# Designing a minibinder for a Panacea domain protein

The binder covers a surface of helices and loops on a Panacea domain-containing protein from Corynebacterium, where aromatic and aliphatic side chains lie among charged ones. The binder has 69 residues, with an N-terminal loop and two helices that reach this surface.

Target sequence: MKQYSARDIAEWFVAWAEEIEDAELSSLQLQKLLYYAKAHVMRQHHGMSLFSDRMEAWSNGPVIPSLFNELRTFENRPIDSSRFVSPDFDWDNFREVEKDLVEVWDKYGGYCSWVLRNMTREEDPWRKNFTTDSQPIEIPDADLKELLGHVGNKVFR

Starting binder: SFNFRGMSREERARYLREQIAVAEFMIRKFQGELRAASRAGDKAEAKEVRDALIEAYRVLDELQELLAQ

Predicted complex (target, then binder):
């Protein structure tokens, strides 16, 4: 599998939202989609890591800090794809994971920020690693592997 | 966001019903936490949970209105 950064995958979701779905995407939604995408690829590909960027448990759910400062420039507005997606973005670079990313979008892309925030806060990868007693703790891949696809909606029936 | 121009009516309703289920679950959870904070005399916690519960009801109302459209 090709090596991706979290930013590569973020570009894919922003481009997909804009060009294919004609949908607005917030910074908080994007961070949650990246969390679910990494977990989904691990489940589908024998524990394979979609990206190696550090993911942390923050008060509003999982966050990839390497993207936080860039995404913060959009504040609470939709992400501006003309600013975020690079001119050399190429769909073909993602063909190995496109099916997985589309599945994640189809499952979670229609959920608002409040719902995604609360879903992730009810899941073990976040719960095991969230603390207010120190700096944010990493959500390790081992805990992310515990997130099964059925967990996304099962708790909320 | 809910602004999917190509989304089918059935797909939109599915997303809304799934989100309503999450909001209903969170309301039940916050109601339990509010009762626990009250029994413990923890006024700061009770205030935080009460504020979260109000927000959850607001989200639920919005989702139900969208589904009714």
């Amino acid at each position: 599998m090709k090596q991706y950064s979290a930013r590569d995958i973020a570009e894919w979701f922003v481009a997909w939202a804009e060009e294919i779905e004609d949908a607005e995407l917030s910074s908080l939604q994007l961070q949650k989609l990246l969390y679910y995408a990494k977990a989904h690829v691990m489940r589908q590909h024998h524990g394979m890591s979609l990206f190696s960027d550090r993911m942390e448990a923050w008060s509003n759910g999982p966050v990839i800090p390497s993207l936080f400062n860039e995404l913060r420039t959009f504040e609470n507005r939709p992400i501006d794809s003309s600013r975020f997606v690079s001119p050399d973005f190429d769909w073909d670079n993602f063909r190995e994971v496109e099916k997985d990313l589309v599945e994640v979008w189809d499952k979670y892309g229609g959920y608002c920020s409040w719902v995604l925030r609360n879903m992730t806060r009810e899941e073990d990868p976040w719960r095991k690693n969230f603390t207010t007693d120190s700096q944010p703790i990493e959500i390790p891949d081992a805990d992310l592997k515990e997130l099964l696809g059925h967990v996304g909606n099962k708790v909320f029936r | 966001s809910f602004n999917f121009r190509g989304m089918s009516r059935e797909e939109r309703a599915r997303y809304l019903r799934e989100q309503i289920a999450v909001a209903e679950f969170m309301i039940r959870k916050f109601q339990g936490e509010l009762r626990a904070a009250s029994r413990a005399g923890d006024k700061a916690e009770a205030k935080e949970v009460r504020d979260a519960l109000i927000e959850a009801y607001r989200v639920l109302d919005e989702l139900q209105e969208l589904l009714a459209q």

All structures and outcomes here are computed, so every change in binding is a prediction rather than a measurement. Each mutant is made from, and compared with, the leading design at that point, called the incumbent. Mutations always refer to the binder.

## The N-terminal loop and helix 1

Q: Binder F4 rests against target A23, W105, G109 and G110, while binder R5 forms a salt bridge with target D22. What do F4H and R5L do together?

A: Predicted binding is greatly reduced, and the mutant cannot be reliably placed on the target. Histidine is more polar than phenylalanine, and leucine cannot pair with an acid. Either change could be responsible.

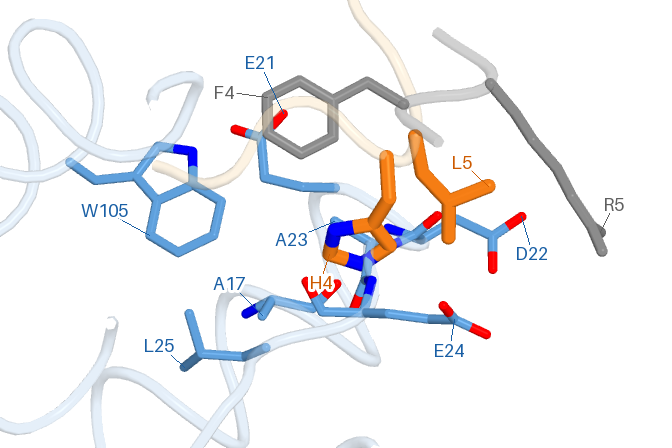
F4H and R5L, laid onto the earlier design's pose near target D22, A23 and W105, with old side chains gray, new ones orange and target residues blue. These views use one predicted model apiece and draw its polar contacts as dashes; the text goes by what most predictions agree on, which may be fewer bonds.

Q: Binder A23, in helix 1, sits against target W114. How does A23L fare?

A: It is predicted to be strongly deleterious, and no dependable binding arrangement emerges. Alanine's methyl group probably fills the available space, leaving no room for leucine.

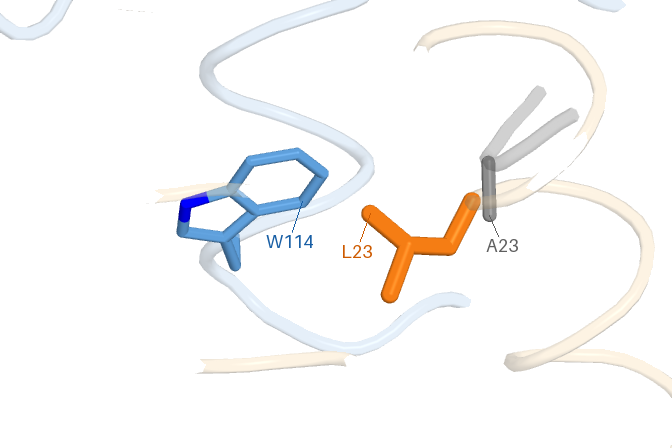
A23L beside target W114.

## The periphery

Q: Neither binder R39, in helix 1, nor I54, in helix 2, makes a lasting contact with the target. What follows from R39D with I54T?

A: Predicted binding is improved, and this mutant becomes the incumbent. The new residues also stay clear of the target, so contacts do not explain the gain. An effect on the binder's charge or fold is possible, but neither mutation can be credited alone.

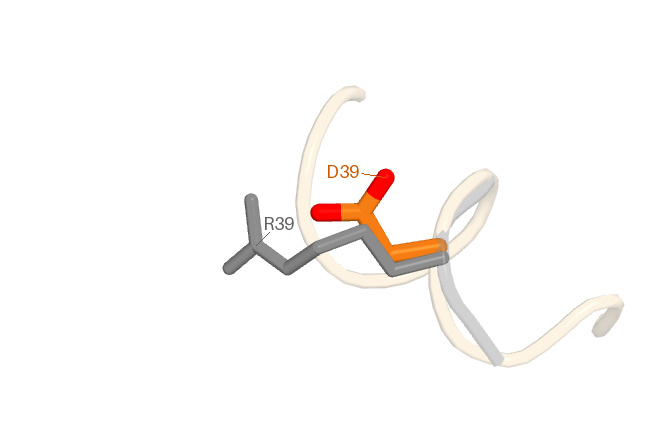
R39D, with no target residue close enough to be drawn.

Q: Binder F2, in the loop, touches target C112. What is the effect of F2L?

A: The mutation is predicted to be neutral, and the incumbent stays. Leucine also reaches target C112, suggesting that this contact does not need an aromatic ring.

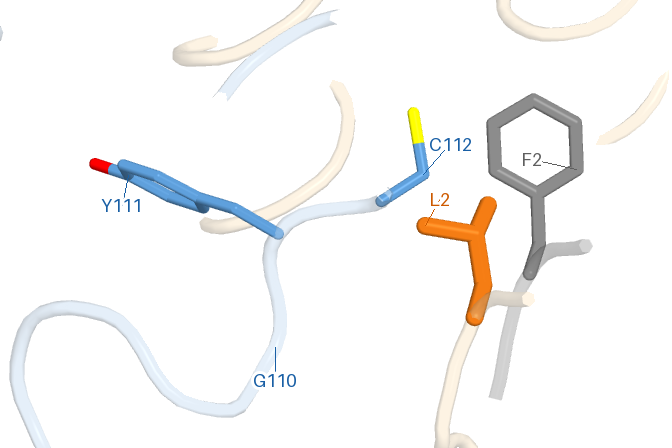
F2L near target G110, Y111 and C112.

## Along helix 1

Q: Binder Y15 hydrogen-bonds to the backbone of target D106 and lies against that residue, G110 and Y111. Binder F25 meets target E122 and F156. What happens with Y15N and F25M?

A: Predicted binding is essentially unchanged, so neither is kept. N15 retains only target Y111, while M25 preserves the phenylalanine's contacts. The tyrosine's hydrogen bond looks dispensable, although the two mutations could be offsetting each other.

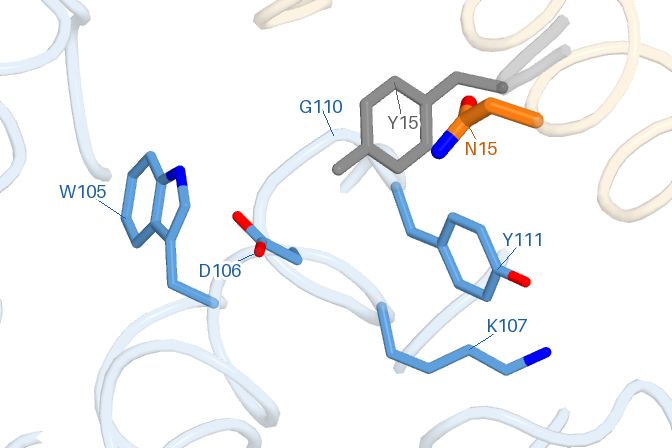
Y15N near target D106, G110 and Y111.

Q: Binder R14 only grazes target D106. What does R14M do?

A: It is predicted to destabilize the complex and is dropped. Methionine has no persistent partner on the target. Arginine's positive charge may attract the aspartate even without close contact.

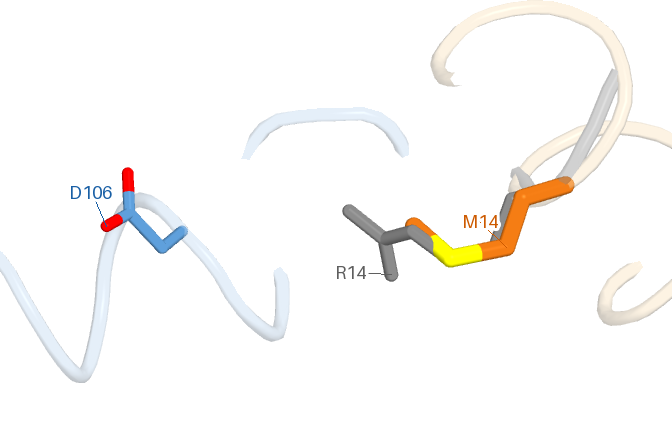
R14M near target D106.

Q: Binder F30 makes marginal contact with target N118. How does F30Y compare?

A: The predicted effect is neutral, and F30 remains. Tyrosine adds a hydrogen bond to target N118, but this may merely replace bonds that both groups would otherwise make with water.

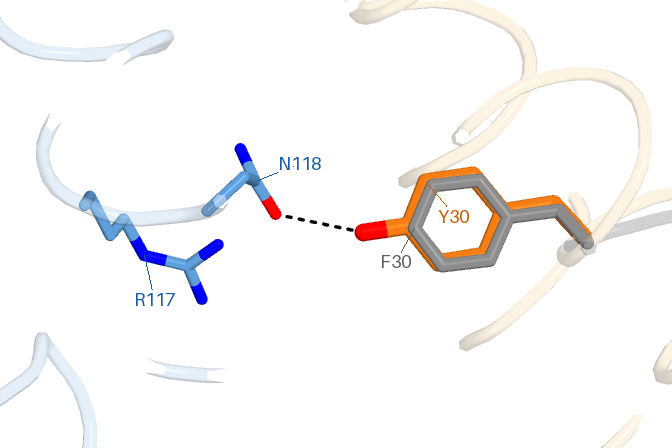
F30Y near target R117 and N118.

Q: Binder E18 lies against target Y111 and hydrogen-bonds to it. What comes of E18Q?

A: Predicted binding is reduced, so the glutamate stays. Glutamine keeps the same contacts, which therefore do not explain the loss. The negative charge may matter, perhaps by strengthening the hydrogen bond or attracting nearby target K107.

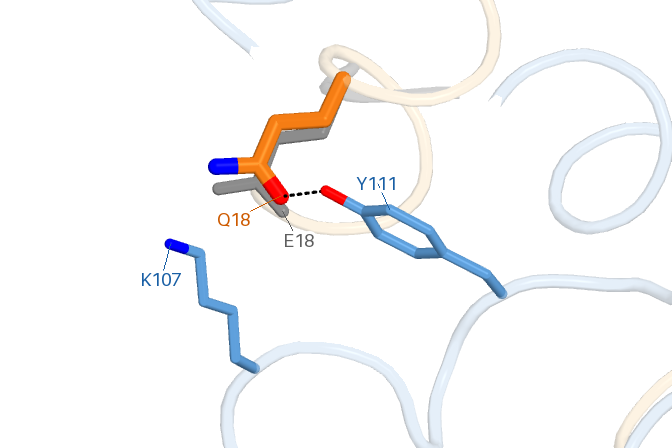
E18Q near target K107 and Y111.

## Around target W114

Q: Binder A23 meets target W114, whereas binder R28 has no consistent partner in this model. What do A23M and R28E do?

A: The pair is predicted to destabilize the complex severely, leaving no trustworthy model of it. Crowding at position 23 would fit the leucine result, though the charge reversal at 28 may contribute.

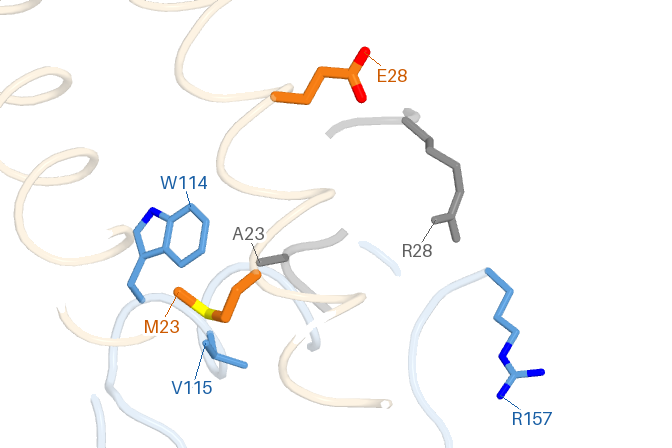
A23M and R28E with target W114, V115 and R157.

Q: Binder E55, in helix 2, also rests against target W114. What is the result of E55R?

A: The mutation is predicted to be deleterious and is discarded. Arginine only brushes the tryptophan. The loosened packing is a plausible cause, as is the reversed charge.

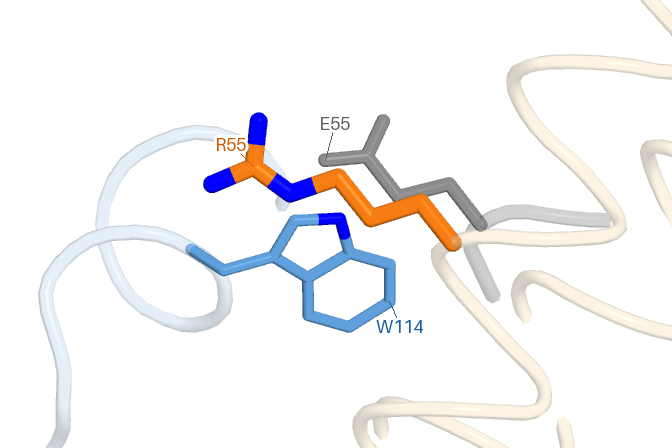
E55R beside target W114.

Q: How does A23I fare, putting isoleucine where the binder's alanine touches target W114?

A: Predicted binding is sharply reduced, and the binder's placement becomes uncertain. Every larger residue tried here gives this result, suggesting that helix 1 approaches the target too closely to accept more bulk.

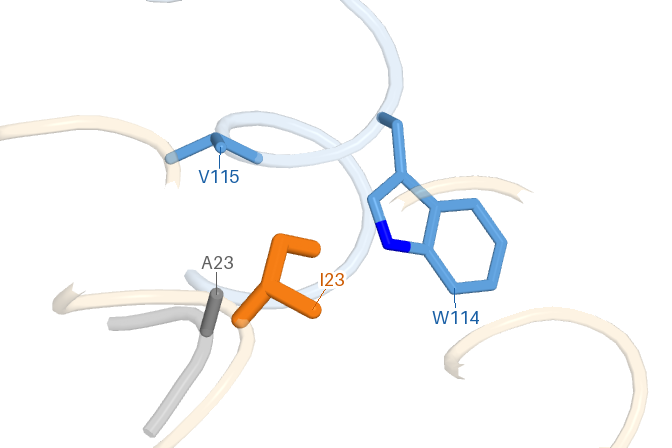
A23I near target W114 and V115.

Q: Binder M26 spans target W114, N118 and E122. What does M26H do?

A: Predicted binding is reduced, and the incumbent holds. Histidine keeps target W114 and N118 but loses E122. In the loop, binder F4 gains contact with target G110, and binder N3 loses target A23. A flexible, nonpolar methionine probably follows this surface better than a short, polar ring.

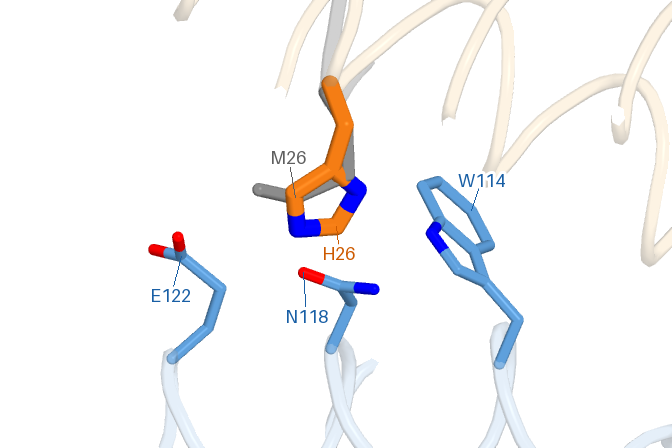
M26H among target W114, N118 and E122.

Q: Binder F30 still just skims target N118. What happens with F30W?

A: It is predicted to stabilize the complex, and the mutant becomes the incumbent. W30 lies against target W114, while binder N3 loses its contact with target A23. The larger ring system apparently reaches a nonpolar surface that phenylalanine and tyrosine miss.

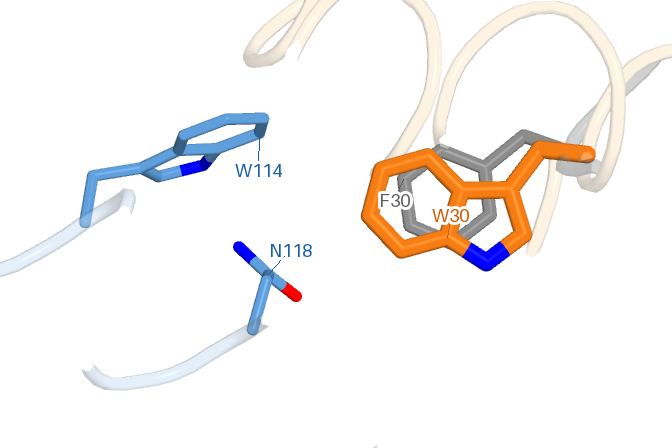
F30W near target W114 and N118.

## The loop and the flanks of helix 1

Q: Binder N3 lightly touches target A23 and E24, and binder V22 nestles against target V115, M119 and F156. What do N3Y and V22M do together?

A: They are predicted to be strongly deleterious and are not kept. The binder shifts on the target. Y3 meets target E24, S26 and P78 and hydrogen-bonds to the backbone of N76, while M22 keeps target V115 but exchanges M119 and F156 for Y111. Binder R5 leaves target D22 for A23 and E24, and binder Y15 loses target Y111 and its bond to D106. Either larger side chain could be displacing the binder, and the new contacts evidently do not compensate.

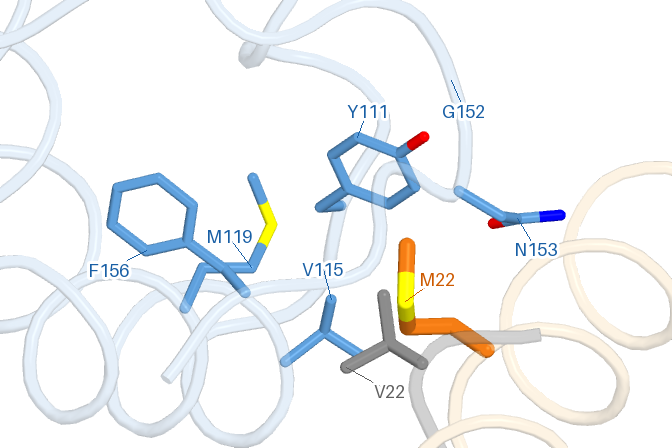
V22M near target Y111, V115, M119 and F156.

Q: Binder Y15 contacts target D106, G110 and Y111, with a hydrogen bond to the D106 backbone. How does Y15L fare?

A: The mutation is predicted to be beneficial, giving a new incumbent. Leucine touches only target Y111, and binder R5 gains a backbone-to-backbone hydrogen bond with target E21. Asparagine also kept target Y111, in a double mutant with no predicted gain, so leucine's nonpolar surface or its preference for helices may be the advantage.

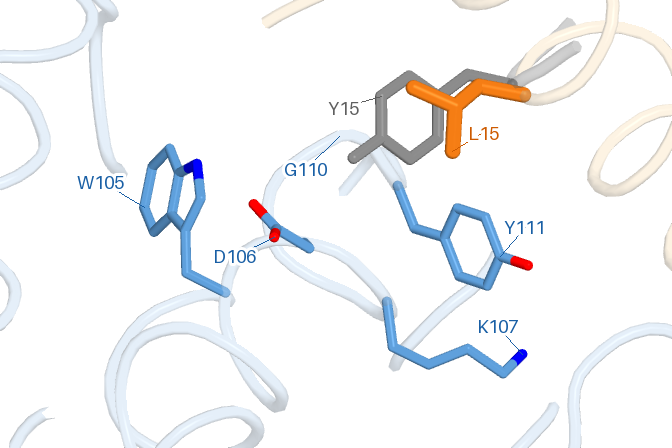
Y15L near target D106, G110 and Y111.

Q: In the incumbent, binder R28 hydrogen-bonds to the backbone of target R157. What is the effect of R28Y?

A: Predicted binding is about the same, and R28 stays. Tyrosine forms no lasting contact, suggesting that this hydrogen bond contributes little.

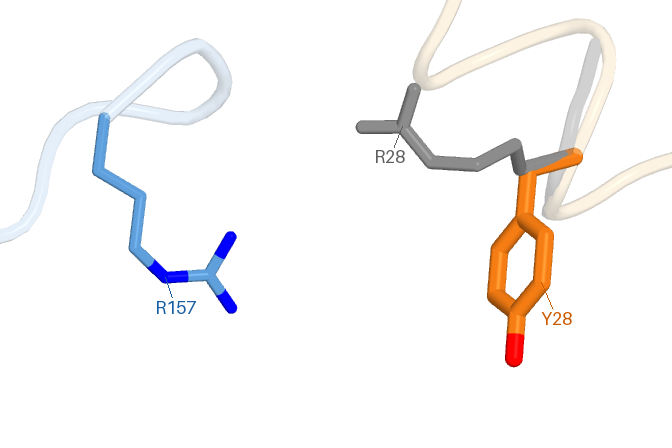
R28Y near target R157.

## The whole interface

The best design carries Y15L, F30W, R39D and I54T. Its predicted binding is greatly improved over the start, and its interface is modelled with confidence.

Final binder: SFNFRGMSREERARLLREQIAVAEFMIRKWQGELRAASDAGDKAEAKEVRDALTEAYRVLDELQELLAQ

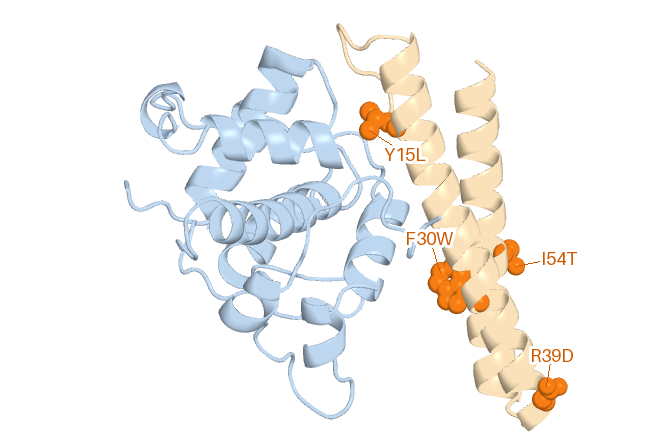
The final complex, with the target pale blue, the binder pale orange and side chains that differ from the start as orange spheres.

The predictions favor enclosing target W114 with a small alanine at binder position 23, methionine at 26, tryptophan at 30 and glutamate at 55, alongside binder A56 and V59. At target Y111, they favor leucine at 15 and glutamate at 18. Binder Q19, which is never varied, bonds to the backbone of target G110 and C112.

Binder F4, R5 and V22 are worth keeping, although each is tested only in a double mutant: they supply an aromatic ring near target W105, a positive charge for target D22 and a compact nonpolar group against target V115, M119 and F156. Arginine at 14 and the D39 and T54 pair are also favored, while positions 2, 25 and 28 appear more tolerant.

Above all, the predictions argue against bulk at position 23. They also disfavor removing the charge at 14 or 18, histidine at 26 and arginine at 55, and they show that an extra hydrogen bond need not improve a design.